Student: Which surface of the target does this antibody Fv cover?

Tutor: A mostly helical face of molybdopterin-guanine dinucleotide biosynthesis protein MobA from Anaerolinea sp., where charged side chains lie among hydrophobic patches. Every structure and change in binding described here is predicted rather than measured.

Student: The target sequence is: MTAQRPETAVTFNEWLERLAALLPGDSPNAATPREQAAILDLARVAAHTSERIAAPISAFLVGVAYASLPPDKRAEQIGELVRTLEQESLA

The starting antibody, numbered sequentially along each chain, is: VH: QVQLVESGPGRVKPSQTLSLTCTVSGDSIDILGSSWNWIRQPAGKELEWIGRIFHGERTNYNPSLKSRVTISVDRSKNEFSLTLNSVTAADTAVYFCGRSNFLLLDEYWGQGTLVTVSS VL: AIQMTQSPSTLSASVGDRVTITCRASQDVGKWFAWYQQKPGKAPKLLIYDIDSLQSGVPTRFSGSGSGTEFTLTISSLQPDDFASYYCQQDRLIITFGRGTKVEIK

Predicted structure:
């Protein structure tokens, strides 16, 4: 069954474009589709292992830690981290 | 309106592979935060979660079934699928597909399809 | 895996009764705990998520409570539509359902 949701004034993609335009840098190419999927996997594991507030904080910490990696490598490393965190939480 | 519909053979012979498809309509299978689940229920018995696949194609499987299960996505058809190898009569059940979304907190279930494992 | 022990397995009740179903997890599941209702021949329906949050469209006579490892579903005044099977579910990392409670007319 679906919970009721308010309509948004701005779509997700429009929001990301507006945010990226305000950030410094030559190219707003962060958060590729692969990175979005990986970060959401991390956010879920963080929330389910701890509390929902752990999700945004974990995403920030990981974004800082892997900032120098190319986007595909960043997504791959986040995926490996998620697998590690799940295994440790199951123990 | 989001709808999930299971399809596949109603009967599978022992030792063969059970294959089911869940067709998703009313929304994209690529929606962020989503997980796509398979659950089964033998007649008169408990619900058993089989596994799930997330938007990024990471999977979680029930440890008791993990060696025989594969869940996959076909984005071009807006579908996700279950493969269960080496079936026995114990795999006879109604199979449900489902969607949950970690961010939207919604949940959708198919109506279920009966799969009978018999000679 | 986290084991979910649900009790009772069958409960006979009359319309208007207060009904209580319990579920114990073998480990702390945090807030990742839900209750489902299932009628014969139908898919399960989510009633309560996050221990005590009612899903949209669920009557307020349903309530959830508990924390950590012990959880309760309460129906304050049983209605004819409430005769069904009820399942607890945890989803910390993988999903486990309880064995179910069948609520039958007395």

What does the first round, heavy-chain L32T in CDR-H1, do?

Tutor: Predicted affinity decreases. The leucine rests against target Phe12 and Leu40, and with threonine no reliable pose emerges. A shorter, more polar side chain probably covers that hydrophobic patch poorly.

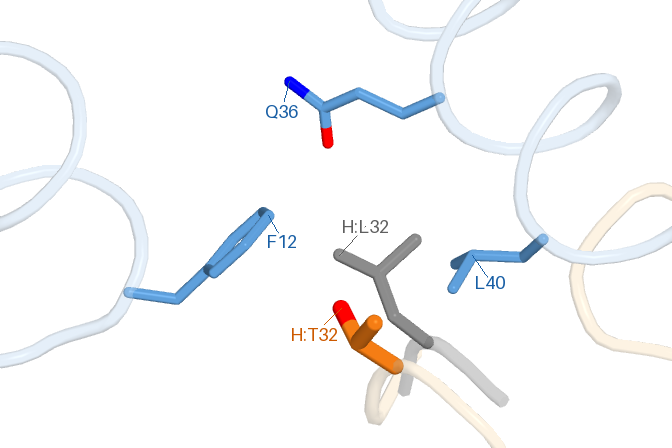
Heavy-chain L32T near target Phe12, Gln36 and Leu40, with the old side chain gray, the new one orange and target residues blue. Dashes in these pictures mark polar contacts in a single prediction; a bond that most other predictions lack is treated as absent in the text.

Student: What about light-chain I94L, in CDR-L3?

Tutor: It ranks better and becomes the incumbent, the design that later swaps build on. Isoleucine has no steady contact, whereas leucine meets target Leu90. Moving the branch point apparently lets the two hydrophobic side chains fit together.

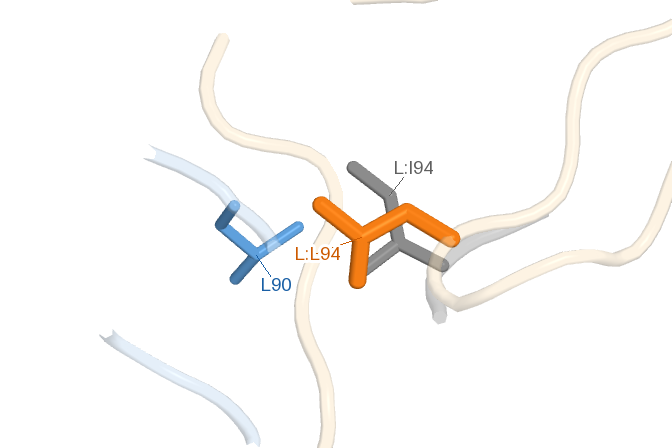
Light-chain I94L beside target Leu90.

Student: And heavy-chain Y108F, in CDR-H3?

Tutor: The swap is predicted to be harmless, with no gain, so the incumbent stays. Tyrosine touches target Thr2 and hydrogen-bonds to the Ala3 backbone. Phenylalanine keeps neither contact, suggesting that they contribute little.

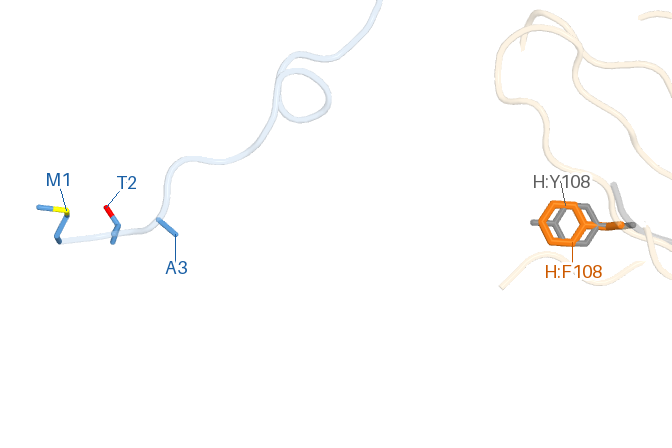
Heavy-chain Y108F with target Met1, Thr2 and Ala3.

Student: How does heavy-chain N60D, in CDR-H2, fare?

Tutor: It is a far poorer predicted binder. Asparagine hydrogen-bonds to target Glu86, while the aspartate variant cannot be placed with confidence. Replacing a hydrogen-bond donor with a negative charge beside glutamate is the likely problem.

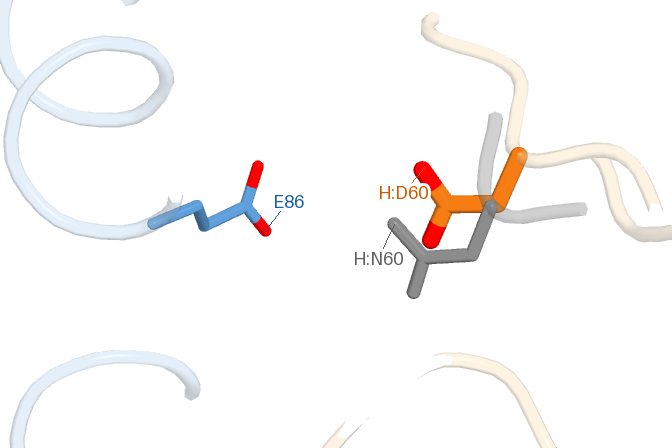
Heavy-chain N60D beside target Glu86.

Student: What happens with heavy-chain L105G, in CDR-H3?

Tutor: Predicted affinity increases, and the glycine is carried forward. Neither residue has a steady target contact, but heavy-chain Phe102 gains packing against target Ala47, and heavy-chain Leu103 against target Leu40. Glycine may free the loop to settle closer.

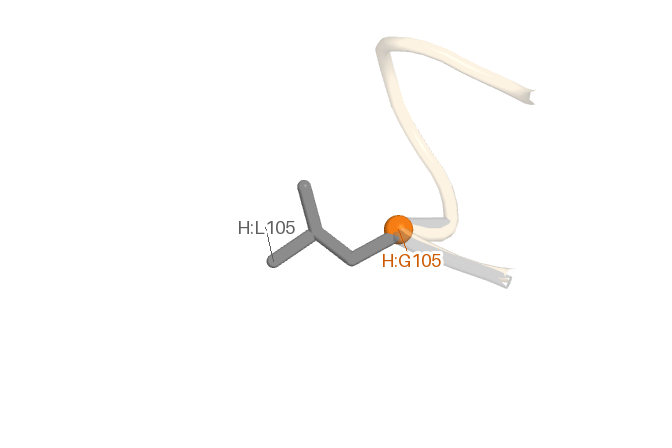
Heavy-chain L105G, with no target residue near enough to draw.

Student: And heavy-chain N60Y?

Tutor: It ranks far worse. Again the asparagine that bonds to target Glu86 is gone, and no dependable pose results. Since both an acid and a neutral ring fare badly, the small amide seems to suit this position.

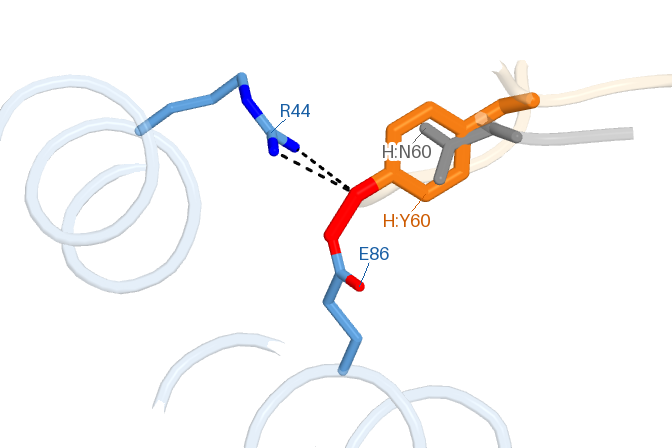
Heavy-chain N60Y with target Arg44 and Glu86.

Student: What about heavy-chain H55F, in CDR-H2, together with light-chain L94I?

Tutor: The pair is predicted to be harmful. Phenylalanine leans on target Ala37, which histidine only grazes, but isoleucine gives up target Leu90, and nearby light-chain contacts shift. Undoing the earlier leucine swap could explain the decline, leaving phenylalanine's own effect unknown.

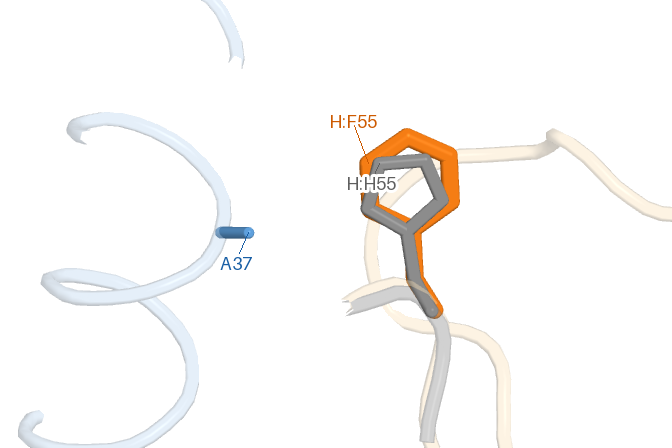
Heavy-chain H55F beside target Ala37.

Student: This round pairs heavy-chain R58Y, in CDR-H2, with light-chain L94Q. What follows?

Tutor: Predicted affinity decreases sharply. The arginine forms salt bridges with target Asp41 and Glu86 and lies against Val82, while the leucine covers target Leu90. With both replaced, the pose is uncertain, and either swap could be responsible.

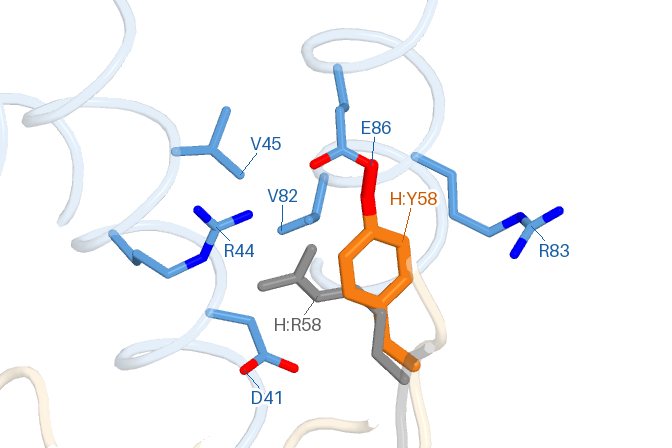
Heavy-chain R58Y among target Asp41, Arg44, Val45, Val82, Arg83 and Glu86.

Student: And heavy-chain R58A alone?

Tutor: This is a much poorer predicted binder. Alanine only brushes target Asp41, losing both salt bridges and the Val82 contact. Light-chain Asp91 also loses its bridge to target Arg44. A long, positive side chain between the target's two acids appears to anchor the interface.

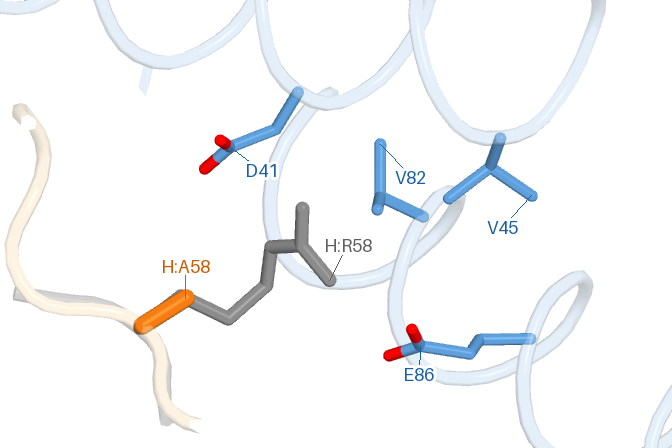
Heavy-chain R58A with target Asp41, Val45, Val82 and Glu86.

Student: How about heavy-chain F54Y in CDR-H2 with light-chain R92K in CDR-L3?

Tutor: Together they rank far worse. Tyrosine stays against target Arg44 and adds a hydrogen bond to it. The light-chain arginine, however, has hydrogen bonds with target His48 and the Ser89 backbone, whereas lysine merely skims His48 and Thr49. Those losses may matter, but the two swaps cannot be judged separately.

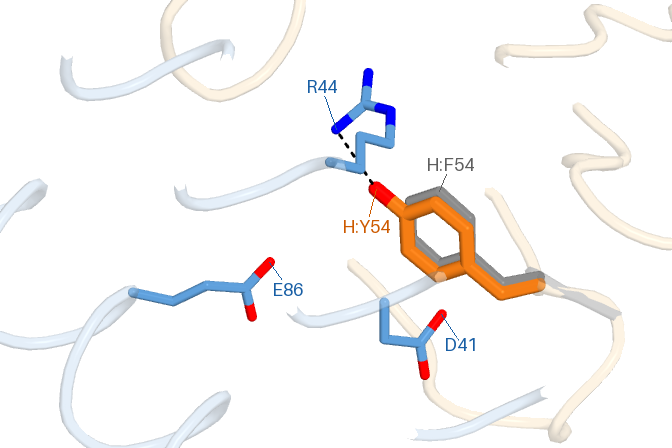
Heavy-chain F54Y with target Asp41, Arg44 and Glu86.

Student: What does light-chain W32Y, in CDR-L1, do?

Tutor: Predicted affinity is about unchanged, and the incumbent keeps tryptophan. Tyrosine still covers target Ala47 and His48 and bonds to the Ala47 backbone, though it loses the His48 backbone bond and the Arg52 contact. A smaller aromatic ring seems sufficient.

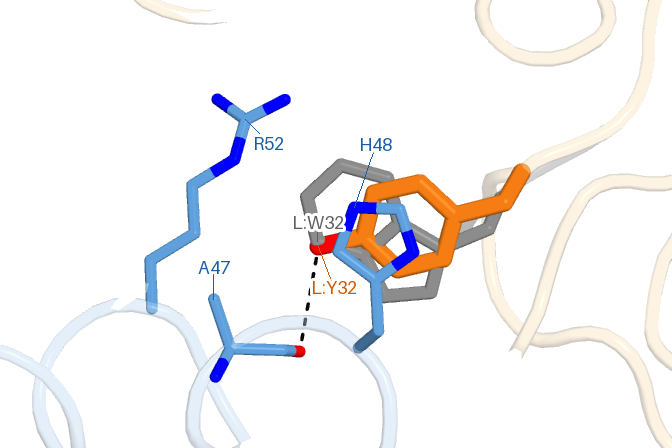
Light-chain W32Y with target Ala47, His48 and Arg52.

Student: And heavy-chain G33H, in CDR-H1?

Tutor: It ranks worse. Like glycine, histidine hardly reaches target Leu40. Heavy-chain Leu32 picks up target Gln36 and Ala37, but heavy-chain Leu103 leaves target Leu40. The added bulk may shift the loops without supplying a useful contact of its own.

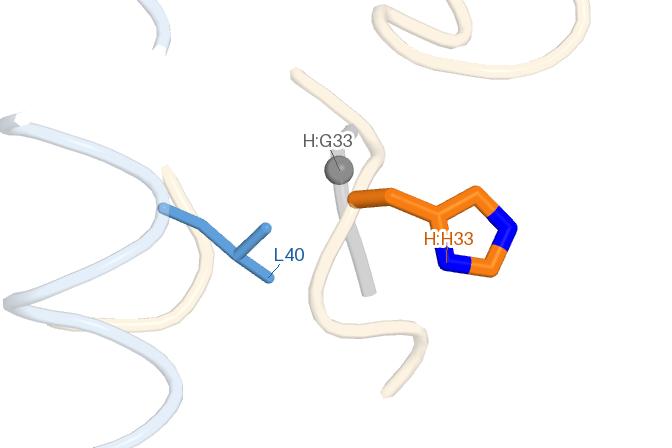
Heavy-chain G33H near target Leu40.

Student: What comes of heavy-chain S35E in CDR-H1 with heavy-chain F102W in CDR-H3?

Tutor: The result is a better predicted binder and the new incumbent. Serine has no steady contact, while glutamate forms a salt bridge with target Arg44. Tryptophan keeps phenylalanine's contacts with target Ala43, Arg44 and Ala47 and extends to His48, although two light-chain hydrogen bonds to that histidine disappear. The charge pairing, the broader ring or both could account for the gain.

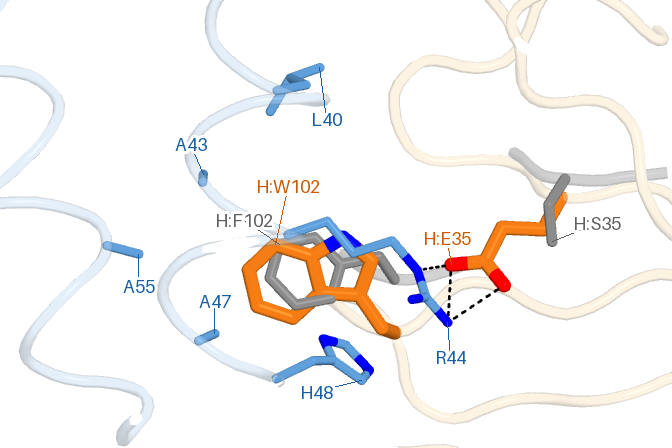
Heavy-chain F102W and S35E with target Leu40, Ala43, Arg44, Ala47, His48 and Ala55.

Student: How does heavy-chain F54I compare?

Tutor: Predicted affinity decreases. Isoleucine still touches target Arg44, but heavy-chain Arg58 loses target Val82 and heavy-chain Trp102 loses target His48. A flat ring probably fits against arginine better than a branched aliphatic group does.

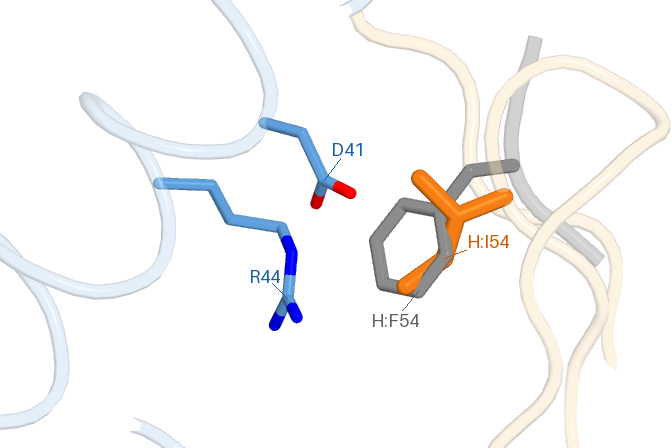
Heavy-chain F54I beside target Asp41 and Arg44.

Student: And heavy-chain F54D?

Tutor: That swap is predicted to be very harmful. Aspartate gives up the packing against target Arg44 and puts a negative charge near target Asp41. Repulsion likely adds to the cost of losing the ring.

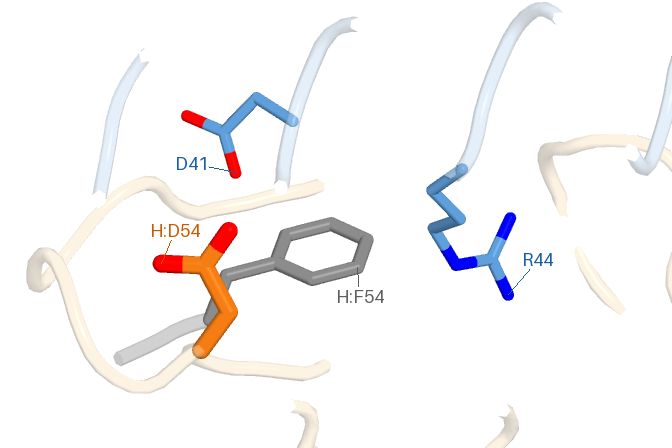
Heavy-chain F54D beside target Asp41 and Arg44.

Student: What about heavy-chain W102V?

Tutor: It is a poorer predicted binder. Tryptophan spans target Ala43, Arg44, Ala47 and His48, while valine holds none of them, presumably because it is too short. Contacts gained elsewhere, including heavy-chain Leu103 with target Leu40, do not appear to compensate.

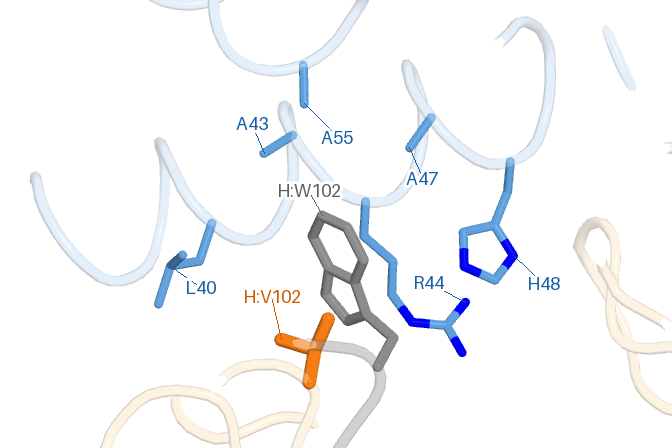
Heavy-chain W102V with target Leu40, Ala43, Arg44, Ala47, His48 and Ala55.

Student: And light-chain W32G?

Tutor: Predicted affinity decreases greatly. The ring's contacts with target Ala47, His48 and Arg52 give way to a backbone-to-backbone hydrogen bond with His48, and heavy-chain Asn60 loses target Glu86. Since tyrosine is tolerated here, the missing aromatic surface is the probable cause.

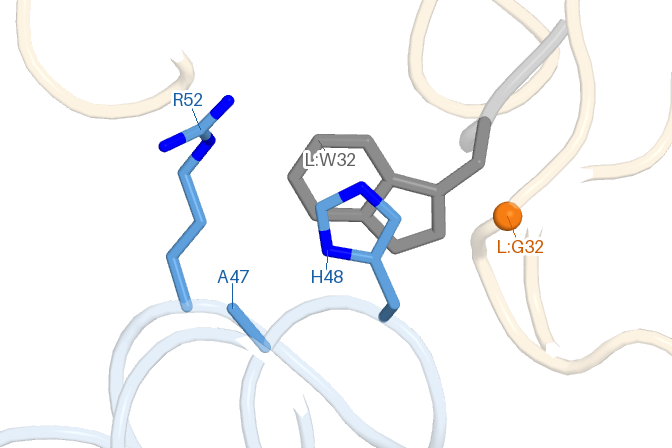
Light-chain W32G with target Ala47, His48 and Arg52.

Student: Which design ranks best overall?

Tutor: The one carrying light-chain I94L and heavy-chain L105G, S35E and F102W. It is a far better predicted binder than the start, with moderate confidence in its modelled interface. Its sequence is: VH: QVQLVESGPGRVKPSQTLSLTCTVSGDSIDILGSEWNWIRQPAGKELEWIGRIFHGERTNYNPSLKSRVTISVDRSKNEFSLTLNSVTAADTAVYFCGRSNWLLGDEYWGQGTLVTVSS VL: AIQMTQSPSTLSASVGDRVTITCRASQDVGKWFAWYQQKPGKAPKLLIYDIDSLQSGVPTRFSGSGSGTEFTLTISSLQPDDFASYYCQQDRLLITFGRGTKVEIK

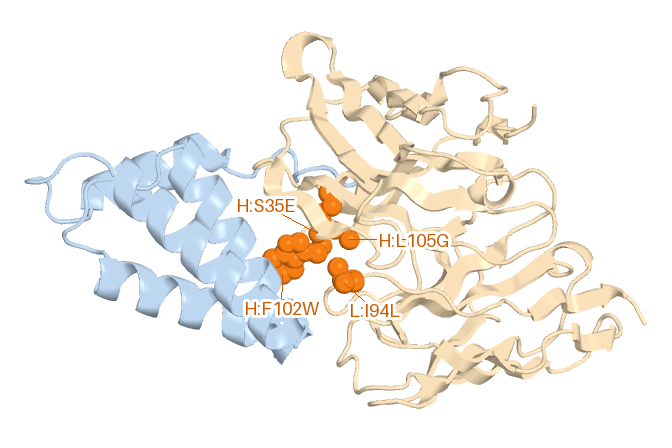
The final complex, with the target pale blue, the binder pale orange and side chains that differ from the start as orange spheres.

Student: So what does this target want from a binder?

Tutor: The predictions favor matched polar partners: heavy-chain Arg58 between target Asp41 and Glu86, and the small amide of heavy-chain Asn60 beside that glutamate. Heavy-chain Glu35 facing target Arg44 fits the pattern, though its own contribution is not isolated.

They also favor aromatic rings along the target helix from Ala43 to His48: heavy-chain Phe54 and Trp102, and tryptophan or tyrosine at light-chain position 32. Leucines at heavy-chain 32 and light-chain 94 suit the hydrophobic patches, and glycine is preferred to the alternatives tried at heavy-chain 33 and 105.

They argue against placing acids beside target Asp41 or Glu86, removing the bridging arginine, or trading those rings for small or aliphatic side chains.